The starting design is a 67-residue minibinder that lays its second strand alongside a strand of its target, a DUF7007 domain-containing protein from Alphaproteobacteria. The structures and binding effects described here all come from computation, not experiment.

Target sequence: MICHSTAGHGGFHLSPERNGKVHAGIRAADGFYEEDECWAIVAFTFPRLFTSFERRCAERTMKDGFPDALEAITGNVLQPGESWKKDERTFLAEHADRWIVVSAITCDHEKEFVEVIATRGAKRGPGTEERRFLVPSAEYEVGRFGFVIDPDRHDAYDGPSSFAGWQGRRAS

Starting binder: MNYEFKTDDGKKIWLNLRSDEEEELREDLRRFGFDKATVEIEMDDRYIYITAEYSDGSKIRMKARRR

Structure prediction before any mutation:
């Protein structure tokens, strides 16, 4: 790692010439690349500045965080399971109108059930509609991107909550 | 990121949090069931520790492994 911070995070500041070599879909307009995921952009674009270990880490980071750019650069299509971000986009697009669990607790009031709070498409933010369901404990599994409610198998729940102080929220 | 928290009294709480950055974590906690609580967050190398205290004095204390 040759991170020498002008921003204090071990980030990179590329000259306009070098910044122009970064793929347009992931290029920072000001040429600054912070250490987190963005260092991988620099390592992928200029691999000779990095160790073989850093290059392997950068390739995984590019796959998981910048799949579109990586596909454009390499010409290869990332398959299901090869990109966290691509898999997440596919999942959320497929379930945009589905209730996806965002929090869950062992239910005190219905044995062998989990009380879950779900939102449509796992959205978060002010005014987001929340709904509760009971899911059998034997069936509940968090999953990579959240458990998807099946309305034919999981009942809406309006009983007492196992979350202390929970009052619920409804869309107006 | 899906986190499994375990409370002091043995319950499991599963939360789909954006990150373990404190400000985002506080925002997510407020929006998904802890909006009436005063939340204290502590972290070490392995765990996130959350205490949620409600106005009636009830508390939830829980921890999850960091990612």
């Amino acid at each position: 790692m040759i991170c020498h911070s002008t921003a204090g995070h071990g980030g990179f500041h590329l000259s306009p010439e070098r910044n122009g070599k970064v793929h347009a879909g992931i290029r920072a307009a000001d040429g600054f690349y912070e250490e987190d995921e963005c260092w991988a952009i620099v390592a992928f674009t200029f691999p000779r500045l990095f160790t073989s270990f850093e290059r392997r880490c950068a390739e995984r980071t590019m796959k998981d965080g910048f799949p579109d750019a990586l596909e454009a650069i390499t010409g290869n299509v990332l398959q299901p399971g090869e990109s966290w971000k691509k898999d997440e986009r596919t999942f959320l697009a497929e379930h945009a109108d589905r209730w996806i669990v965002v929090s869950a607790i062992t239910c005190d009031h219905e044995k062998e059930f989990v009380e879950v709070i779900a939102t449509r498409g796992a959205k978060r933010g002010p005014g987001t509609e929340e709904r509760r369901f009971l899911v059998p404990s034997a069936e509940y599994e968090v999953g990579r991107f959240g458990f998807v409610i099946d309305p034919d198998r999981h009942d809406a729940y309006d009983g007492p909550s196992s979350f202390a102080g929970w009052q619920g929220r409804r869309a107006s | 990121m899906n986190y499994e928290f375990k409370t002091d009294d043995g319950k499991k709480i599963w939360l789909n949090l954006r990150s373990d950055e404190e400000e985002e974590l506080r925002e997510d906690l407020r929006r998904f069931g802890f909006d009436k609580a005063t939340v204290e967050i502590e972290m070490d190398d392995r765990y996130i520790y959350i205490t949620a205290e409600y106005s009636d004095g009830s508390k939830i204390r829980m921890k999850a492994r960091r990612r």

The binder's Lys12, Trp14 and Asn16 make backbone hydrogen bonds to the target's Thr106, Ala104 and Val102. Nearby, binder Asp28 forms a salt bridge with target Arg124, while binder Tyr54 and Ile60 rest on target Ala164. Every mutation below is in the binder, and each mutant is built on the running best and compared with it.

## Positions 1 and 34

Is Met1 to Arg with Phe34 to Tyr an improvement or a regression? A predicted improvement, and it becomes the running best.

The mutated residues explain little. Arg1 only grazes the target's Trp84, and Tyr34 gives up the packing that phenylalanine had on the target's Phe163. The gain may be indirect, since binder Arg31 picks up a salt bridge with target Glu130.

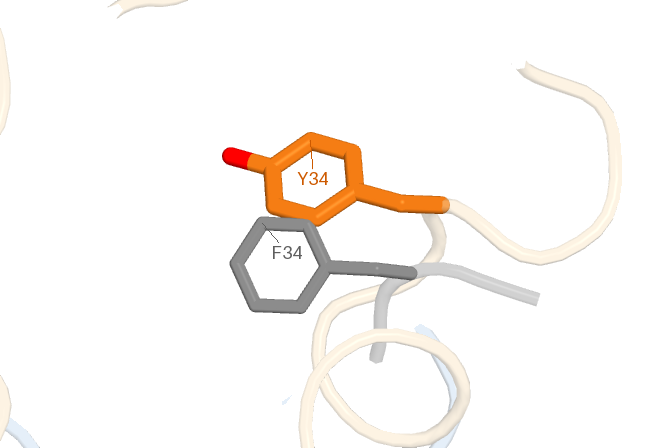
Phe34 to Tyr, old binder overlaid on the new pose, with the old side chain gray and the new one orange; target residues, blue in the close-ups, are too distant to appear here. These views use one predicted model apiece and draw its polar contacts as dashes; the text follows the consensus of the predictions, so the two can differ.

## Positions 2, 30 and 32

Would Asn2 to Val, Arg30 to Lys and Phe32 to Ala be a step backward? No, the prediction is more like standing still, so the running best stays.

Val2 still packs on the target's Val142 but cannot make asparagine's hydrogen bonds to the Gly143 and Arg144 backbone. Ala32 loses most of the contact with target Phe163, and position 30 has no steady partner either way. The lost contacts look dispensable.

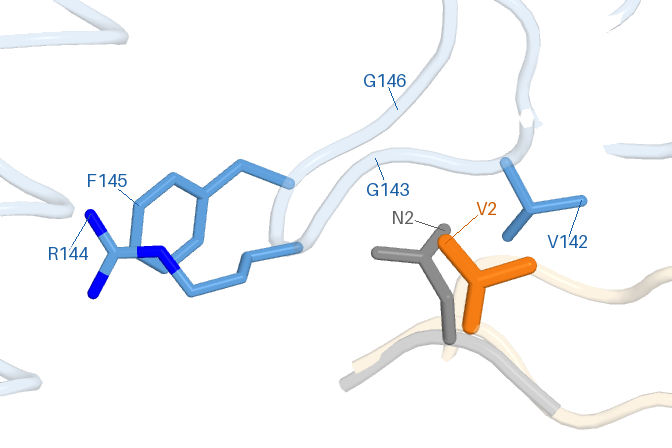
Asn2 to Val beside target residues Val142 through Gly146.

## Positions 12 and 16

Is binding preserved with Lys12 to Gly and Asn16 to Leu? No, predicted binding falls sharply, and the mutant is dropped.

No reliable pose emerges. Both original residues pair with the target's strand, and Asn16 also hydrogen-bonds to the backbone of target Val101 and Phe145. Leucine has no polar group to do that, and glycine tends to loosen a strand, so either could be responsible.

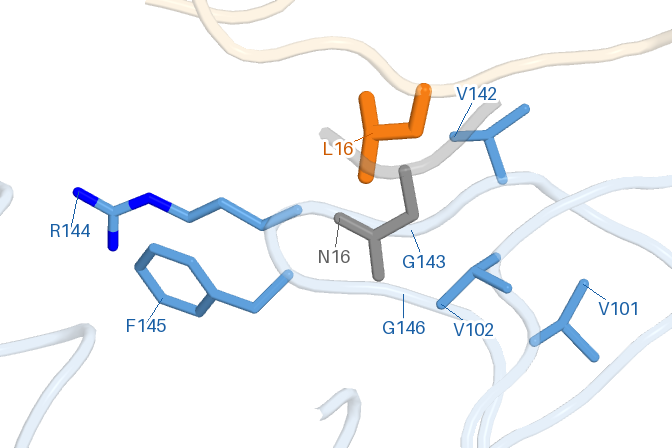
Asn16 to Leu near the target's Val101, Val102 and Phe145.

## Positions 2, 20 and 33

Does binding survive Asn2 to Val, Asp20 to Glu and Gly33 to Pro intact? Yes, and it is predicted to improve, so all three carry forward.

Val2 again keeps the target's Val142 while shedding hydrogen bonds, and neither Glu20 nor Pro33 holds a steady contact. The pose shifts, settling binder Arg1 on target Trp84 and binder Lys11 on target Thr106 and Asp108. Proline may stiffen its loop, but no single mutation can take the credit.

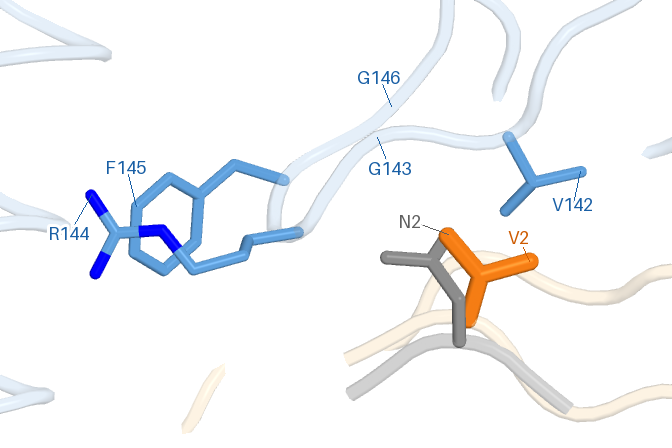
Asn2 to Val with the target's Val142, Gly143 and Arg144.

## Positions 1 and 18

With Arg1 to Lys and Arg18 to Glu, is the binder a weaker or stronger partner? Weaker, the modelling suggests, and neither mutation is kept.

Lys1 loses the packing on target Trp84. Arg18 only brushed the target, whereas Glu18 packs on target Arg124 but also sits near the negative charge of target Glu88. That repulsion, the lost packing or both could account for the decline.

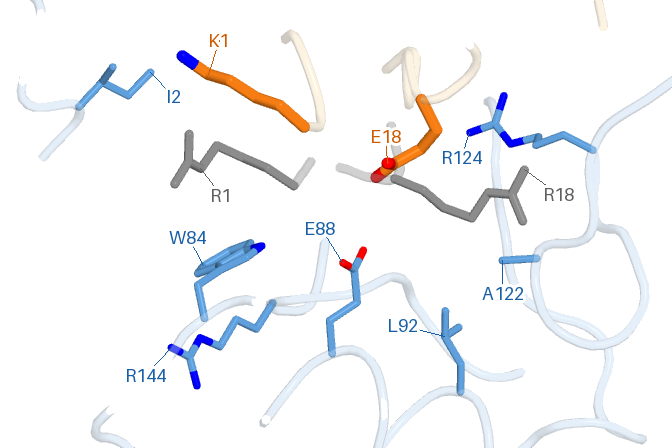
Arg18 to Glu and Arg1 to Lys, with target residues including Trp84, Glu88 and Arg124.

## Positions 12, 14 and 45

Do Lys12 to Glu, Trp14 to Val and Asp45 to Glu add up to an improvement or a regression? A large predicted regression, leaving the running best in place.

The binder cannot be placed with confidence. Trp14 had covered the target's Ala104, Ile105, Val114, Tyr140 and Val142, a largely hydrophobic patch far too broad for valine. That makes it the leading suspect, though Lys12 also belongs to the paired strand. Asp45 hardly reached target Arg169.

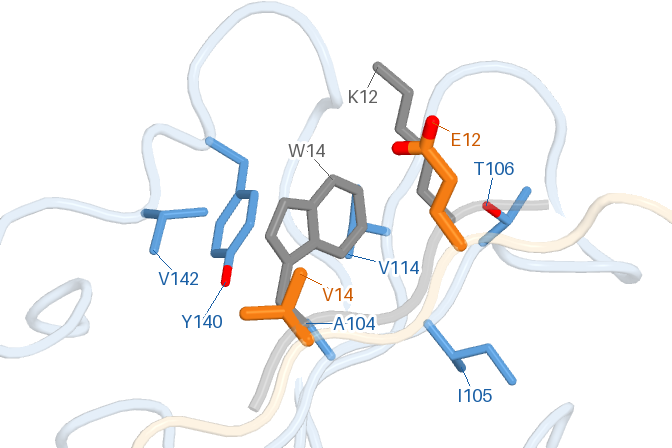
Trp14 to Val and Lys12 to Glu beside the target's Ala104, Ile105, Thr106, Val114, Tyr140 and Val142.

## Positions 16, 41 and 45

Would Asn16 to Val, Ile41 to Lys and Asp45 to Glu set the binder back? Yes, predicted binding worsens greatly, and the mutant is discarded.

Again there is no dependable pose. Like leucine, valine cannot reproduce Asn16's side-chain hydrogen bonds to the target backbone, which hints that this position needs a polar group. Ile41 and Asp45 were marginal at the interface, although a charge at 41 could disturb the binder's own fold.

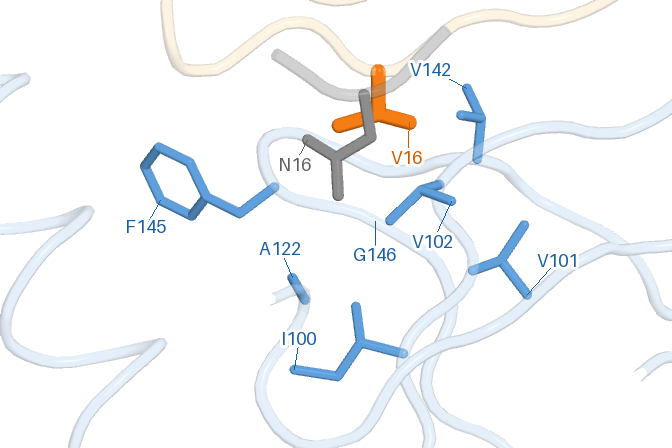
Asn16 to Val near the target's Val101, Val102 and Phe145.

## Positions 21, 31 and 32

Is binding preserved with Glu21 to Arg, Arg31 to Tyr and Phe32 to Ser? Preserved and improved, by prediction, giving a new running best.

The pose shifts, and all three find new partners. Glu21 had paired with the target's Arg124; Arg21 instead reaches its acidic Glu34 and Asp36, while binder Asp28 regains a bridge to Arg124.

Positions 31 and 32 had no steady contacts in the previous pose. Now Tyr31 packs on the target's Val102, Ser103 and Arg124 and hydrogen-bonds to the Val102 backbone. Ser32 hydrogen-bonds to target Glu130 and touches Trp166. These side chains seem well matched to a surface mixing charges with nonpolar patches.

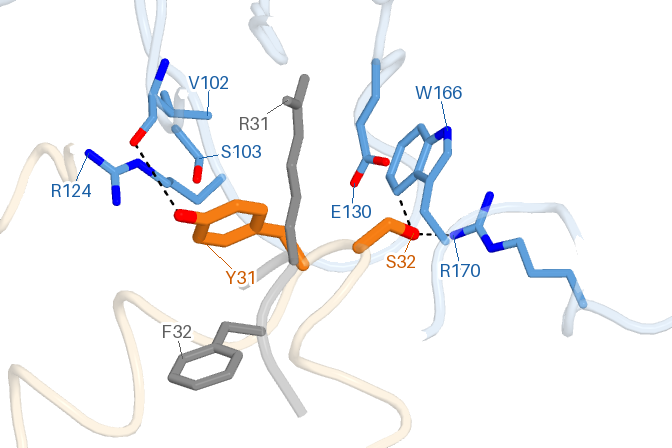
Arg31 to Tyr and Phe32 to Ser, old binder overlaid on the new pose, with the target's Val102, Ser103, Arg124, Glu130 and Trp166.

## Positions 1, 31 and 32

Does binding come through Arg1 to Glu, Tyr31 to Asp and Ser32 to Glu intact? Yes, it is computed to be about the same, and the running best stands.

Glu1 packs on target Trp84 as arginine did, so positive charge seems unnecessary there. Asp31 trades tyrosine's broader packing for a salt bridge with target Arg124, and Glu32 gains one with target Arg169. Both acids also lie near the target's Glu130, so attraction and repulsion may cancel.

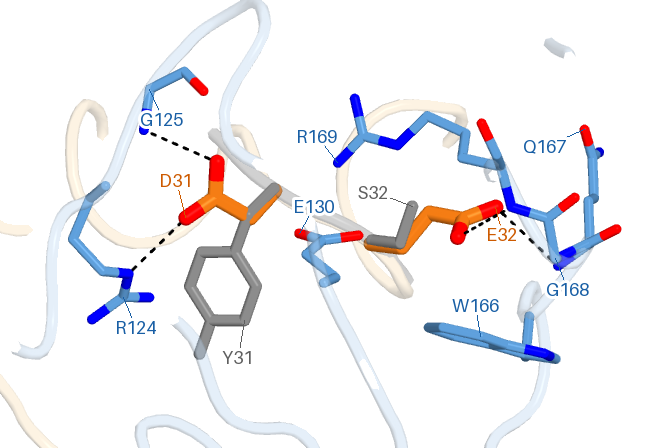
Ser32 to Glu and Tyr31 to Asp among the target's Arg124, Glu130, Trp166 and Arg169.

## Positions 2, 32 and 60

Do Val2 to Asp, Ser32 to Phe and Ile60 to Phe make a weaker or stronger partner? Much weaker, according to the prediction, so none is kept.

Phe32 packs on target Phe163 but forfeits serine's hydrogen bonds to Glu130. Phe60 loses touch with target Ala164, and Asp2 puts a charge against the nonpolar target Val142, despite gaining a hydrogen bond to the Gly143 backbone. Earlier running bests carried Phe32, so any harm from it probably depends on its surroundings.

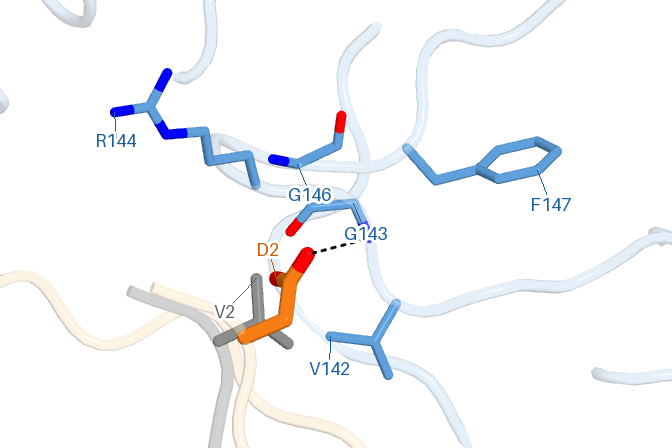
Val2 to Asp beside the target's Val142, Gly143 and Arg144.

## Positions 12, 13 and 54

Is the mutant with Lys12 to Glu, Ile13 to Ser and Tyr54 to Thr an improvement or a regression? A steep regression in predicted binding, and it is set aside.

Glu12 keeps the backbone pairing with target Thr106. Ser13 still touches target Ile105, but offers far less hydrophobic surface than isoleucine. Thr54 no longer reaches the target's Ala164 and Gly165, and the pose shifts. Thinner packing at these two sites is a plausible cause.

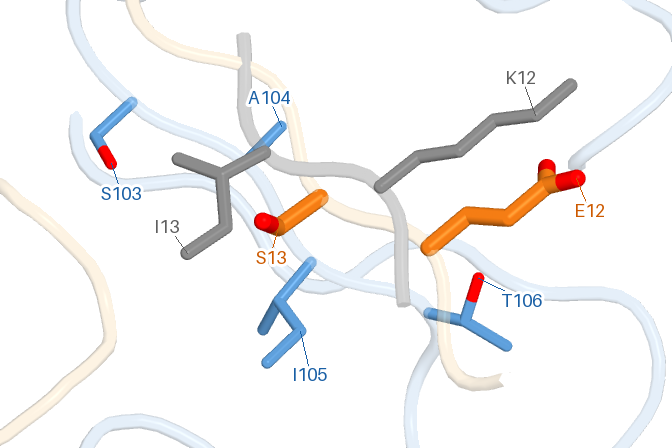
Lys12 to Glu and Ile13 to Ser along target residues Ser103 through Thr106.

## Positions 11, 28 and 33

Would Lys11 to Asp, Asp28 to Tyr and Pro33 to Ala be a step backward? Yes, a long one in the modelling, and the running best is unchanged.

No convincing pose remains. Lys11 had a salt bridge with target Asp108, which aspartate would repel. Tyrosine cannot replace Asp28's bridge to target Arg124, and alanine offers less than Pro33 did against target Phe163 and Trp166. Any of these could contribute.

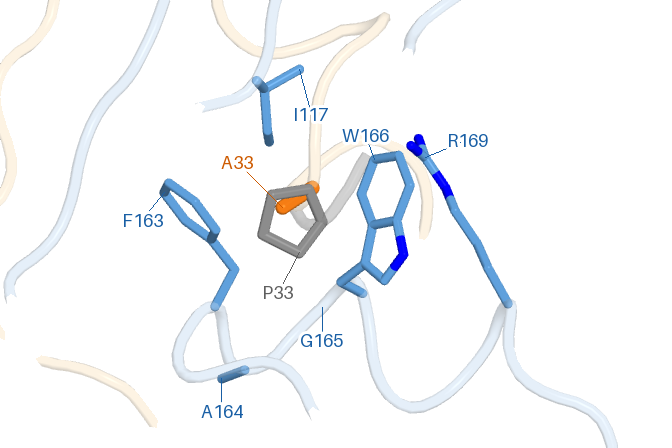
Pro33 to Ala near the target's Ile117, Phe163 and Trp166.

## Positions 36 and 60

Is binding maintained with Lys36 to Arg and Ile60 to Glu? Maintained and predicted to improve, so this becomes the running best.

The contacts do not explain why. Arg36 just skims target Gly168, where lysine had no steady contact, and Glu60 touches target Ala164 less than isoleucine did. Close packing at position 60 appears to be optional.

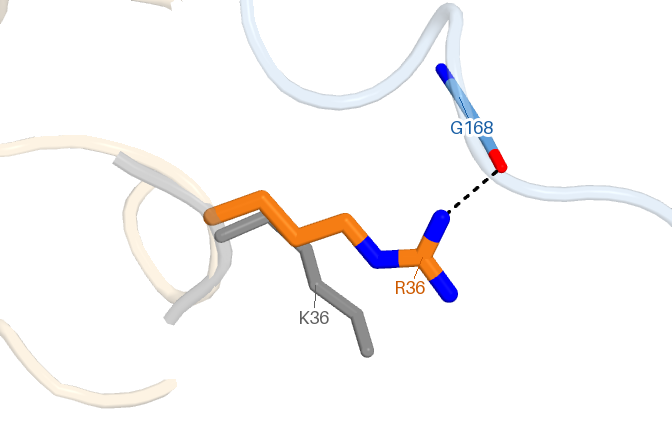
Lys36 to Arg beside the target's Gly168.

## Positions 22, 54 and 67

Does binding survive Glu22 to Pro, Tyr54 to Phe and Arg67 to Gln? Yes, essentially intact by prediction, and the running best stays.

Positions 22 and 67 make no steady target contact before or after. Phe54 packs on the target's Ala164 and Gly165 just as tyrosine did, suggesting that the ring matters more than its hydroxyl.

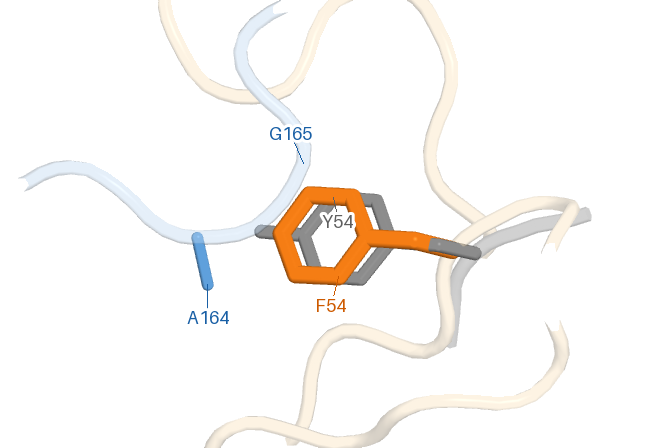
Tyr54 to Phe against the target's Ala164 and Gly165.

## Positions 24 and 54

Is the binder a weaker or stronger partner with Glu24 to Asp and Tyr54 to Phe? Neither, the prediction says, and the pair is not adopted.

Neither acid at position 24 engages the target steadily. Phe54 again preserves the packing, consistent with an aromatic ring lying well against the small alanine and glycine of the target.

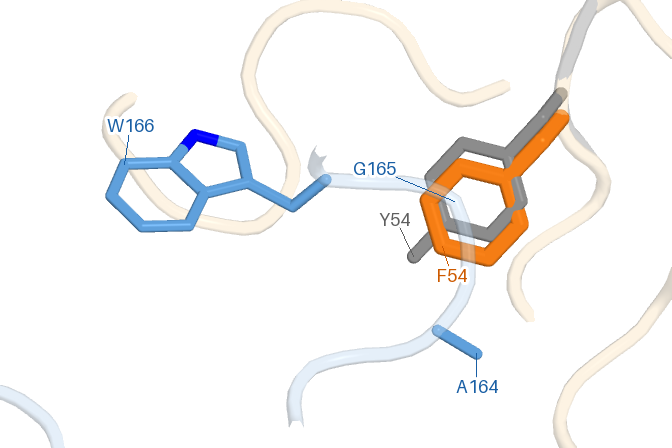
Tyr54 to Phe with the target's Ala164, Gly165 and Trp166.

## Positions 34 and 67

Are Tyr34 to Phe and Arg67 to Gln an improvement or a regression? Neither; predicted binding is on par, and the running best holds.

Both positions lack steady target contacts, with old or new side chains. Restoring Phe34 does not restore its original packing on target Phe163.

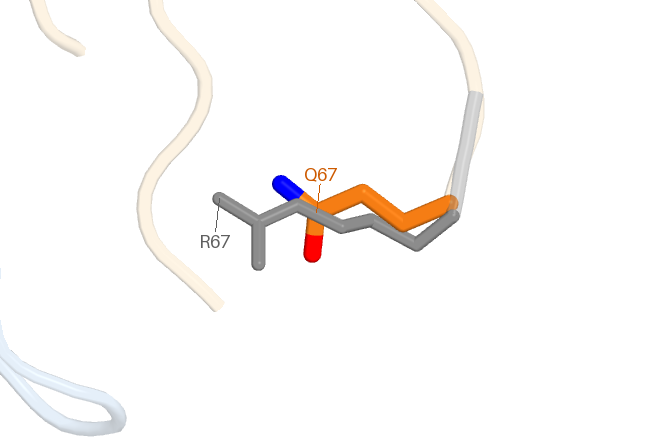
Arg67 to Gln, with no target residue near enough to draw.

## What the target wants

The overall best is the mutant that added Arg36 and Glu60. It also carries Arg1, Val2, Glu20, Arg21, Tyr31, Ser32, Pro33 and Tyr34, and is predicted to bind far better than the start, with a confidently modelled interface.

Final binder: RVYEFKTDDGKKIWLNLRSEREEELREDLRYSPYDRATVEIEMDDRYIYITAEYSDGSKERMKARRR

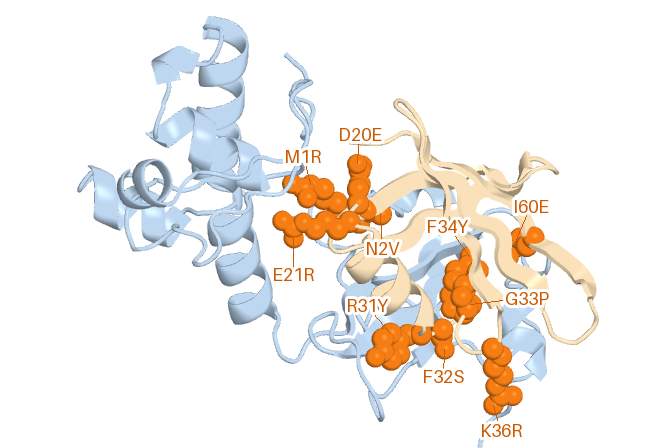
The final complex, target pale blue and binder pale orange, with side chains that differ from the start as orange spheres.

The predictions favor a binder strand paired with the target's Val102 to Thr106. That strand keeps a positive residue at 11 for target Asp108, a hydrophobic one at 13 for Ile105, a large aromatic at 14 for the patch around Val114 and Tyr140, and asparagine at 16 for the exposed target backbone.

Around it, they favor binder Arg21 near target Asp36, an acid at 28 for target Arg124, proline at 33 against target Phe163, and tyrosine or phenylalanine at 54 over target Ala164 and Gly165. Binder positions 31 and 32 accept either tyrosine and serine or a pair of acids.

The changes to avoid, by the same predictions, are shrinking binder residues 13, 14 or 54, making 16 nonpolar, removing the acid at 28, and placing acids near the target's Asp108 or Glu88. Every replacement of Lys12 also accompanied a large predicted loss. These mutations all came in combinations, so each warning is an inference.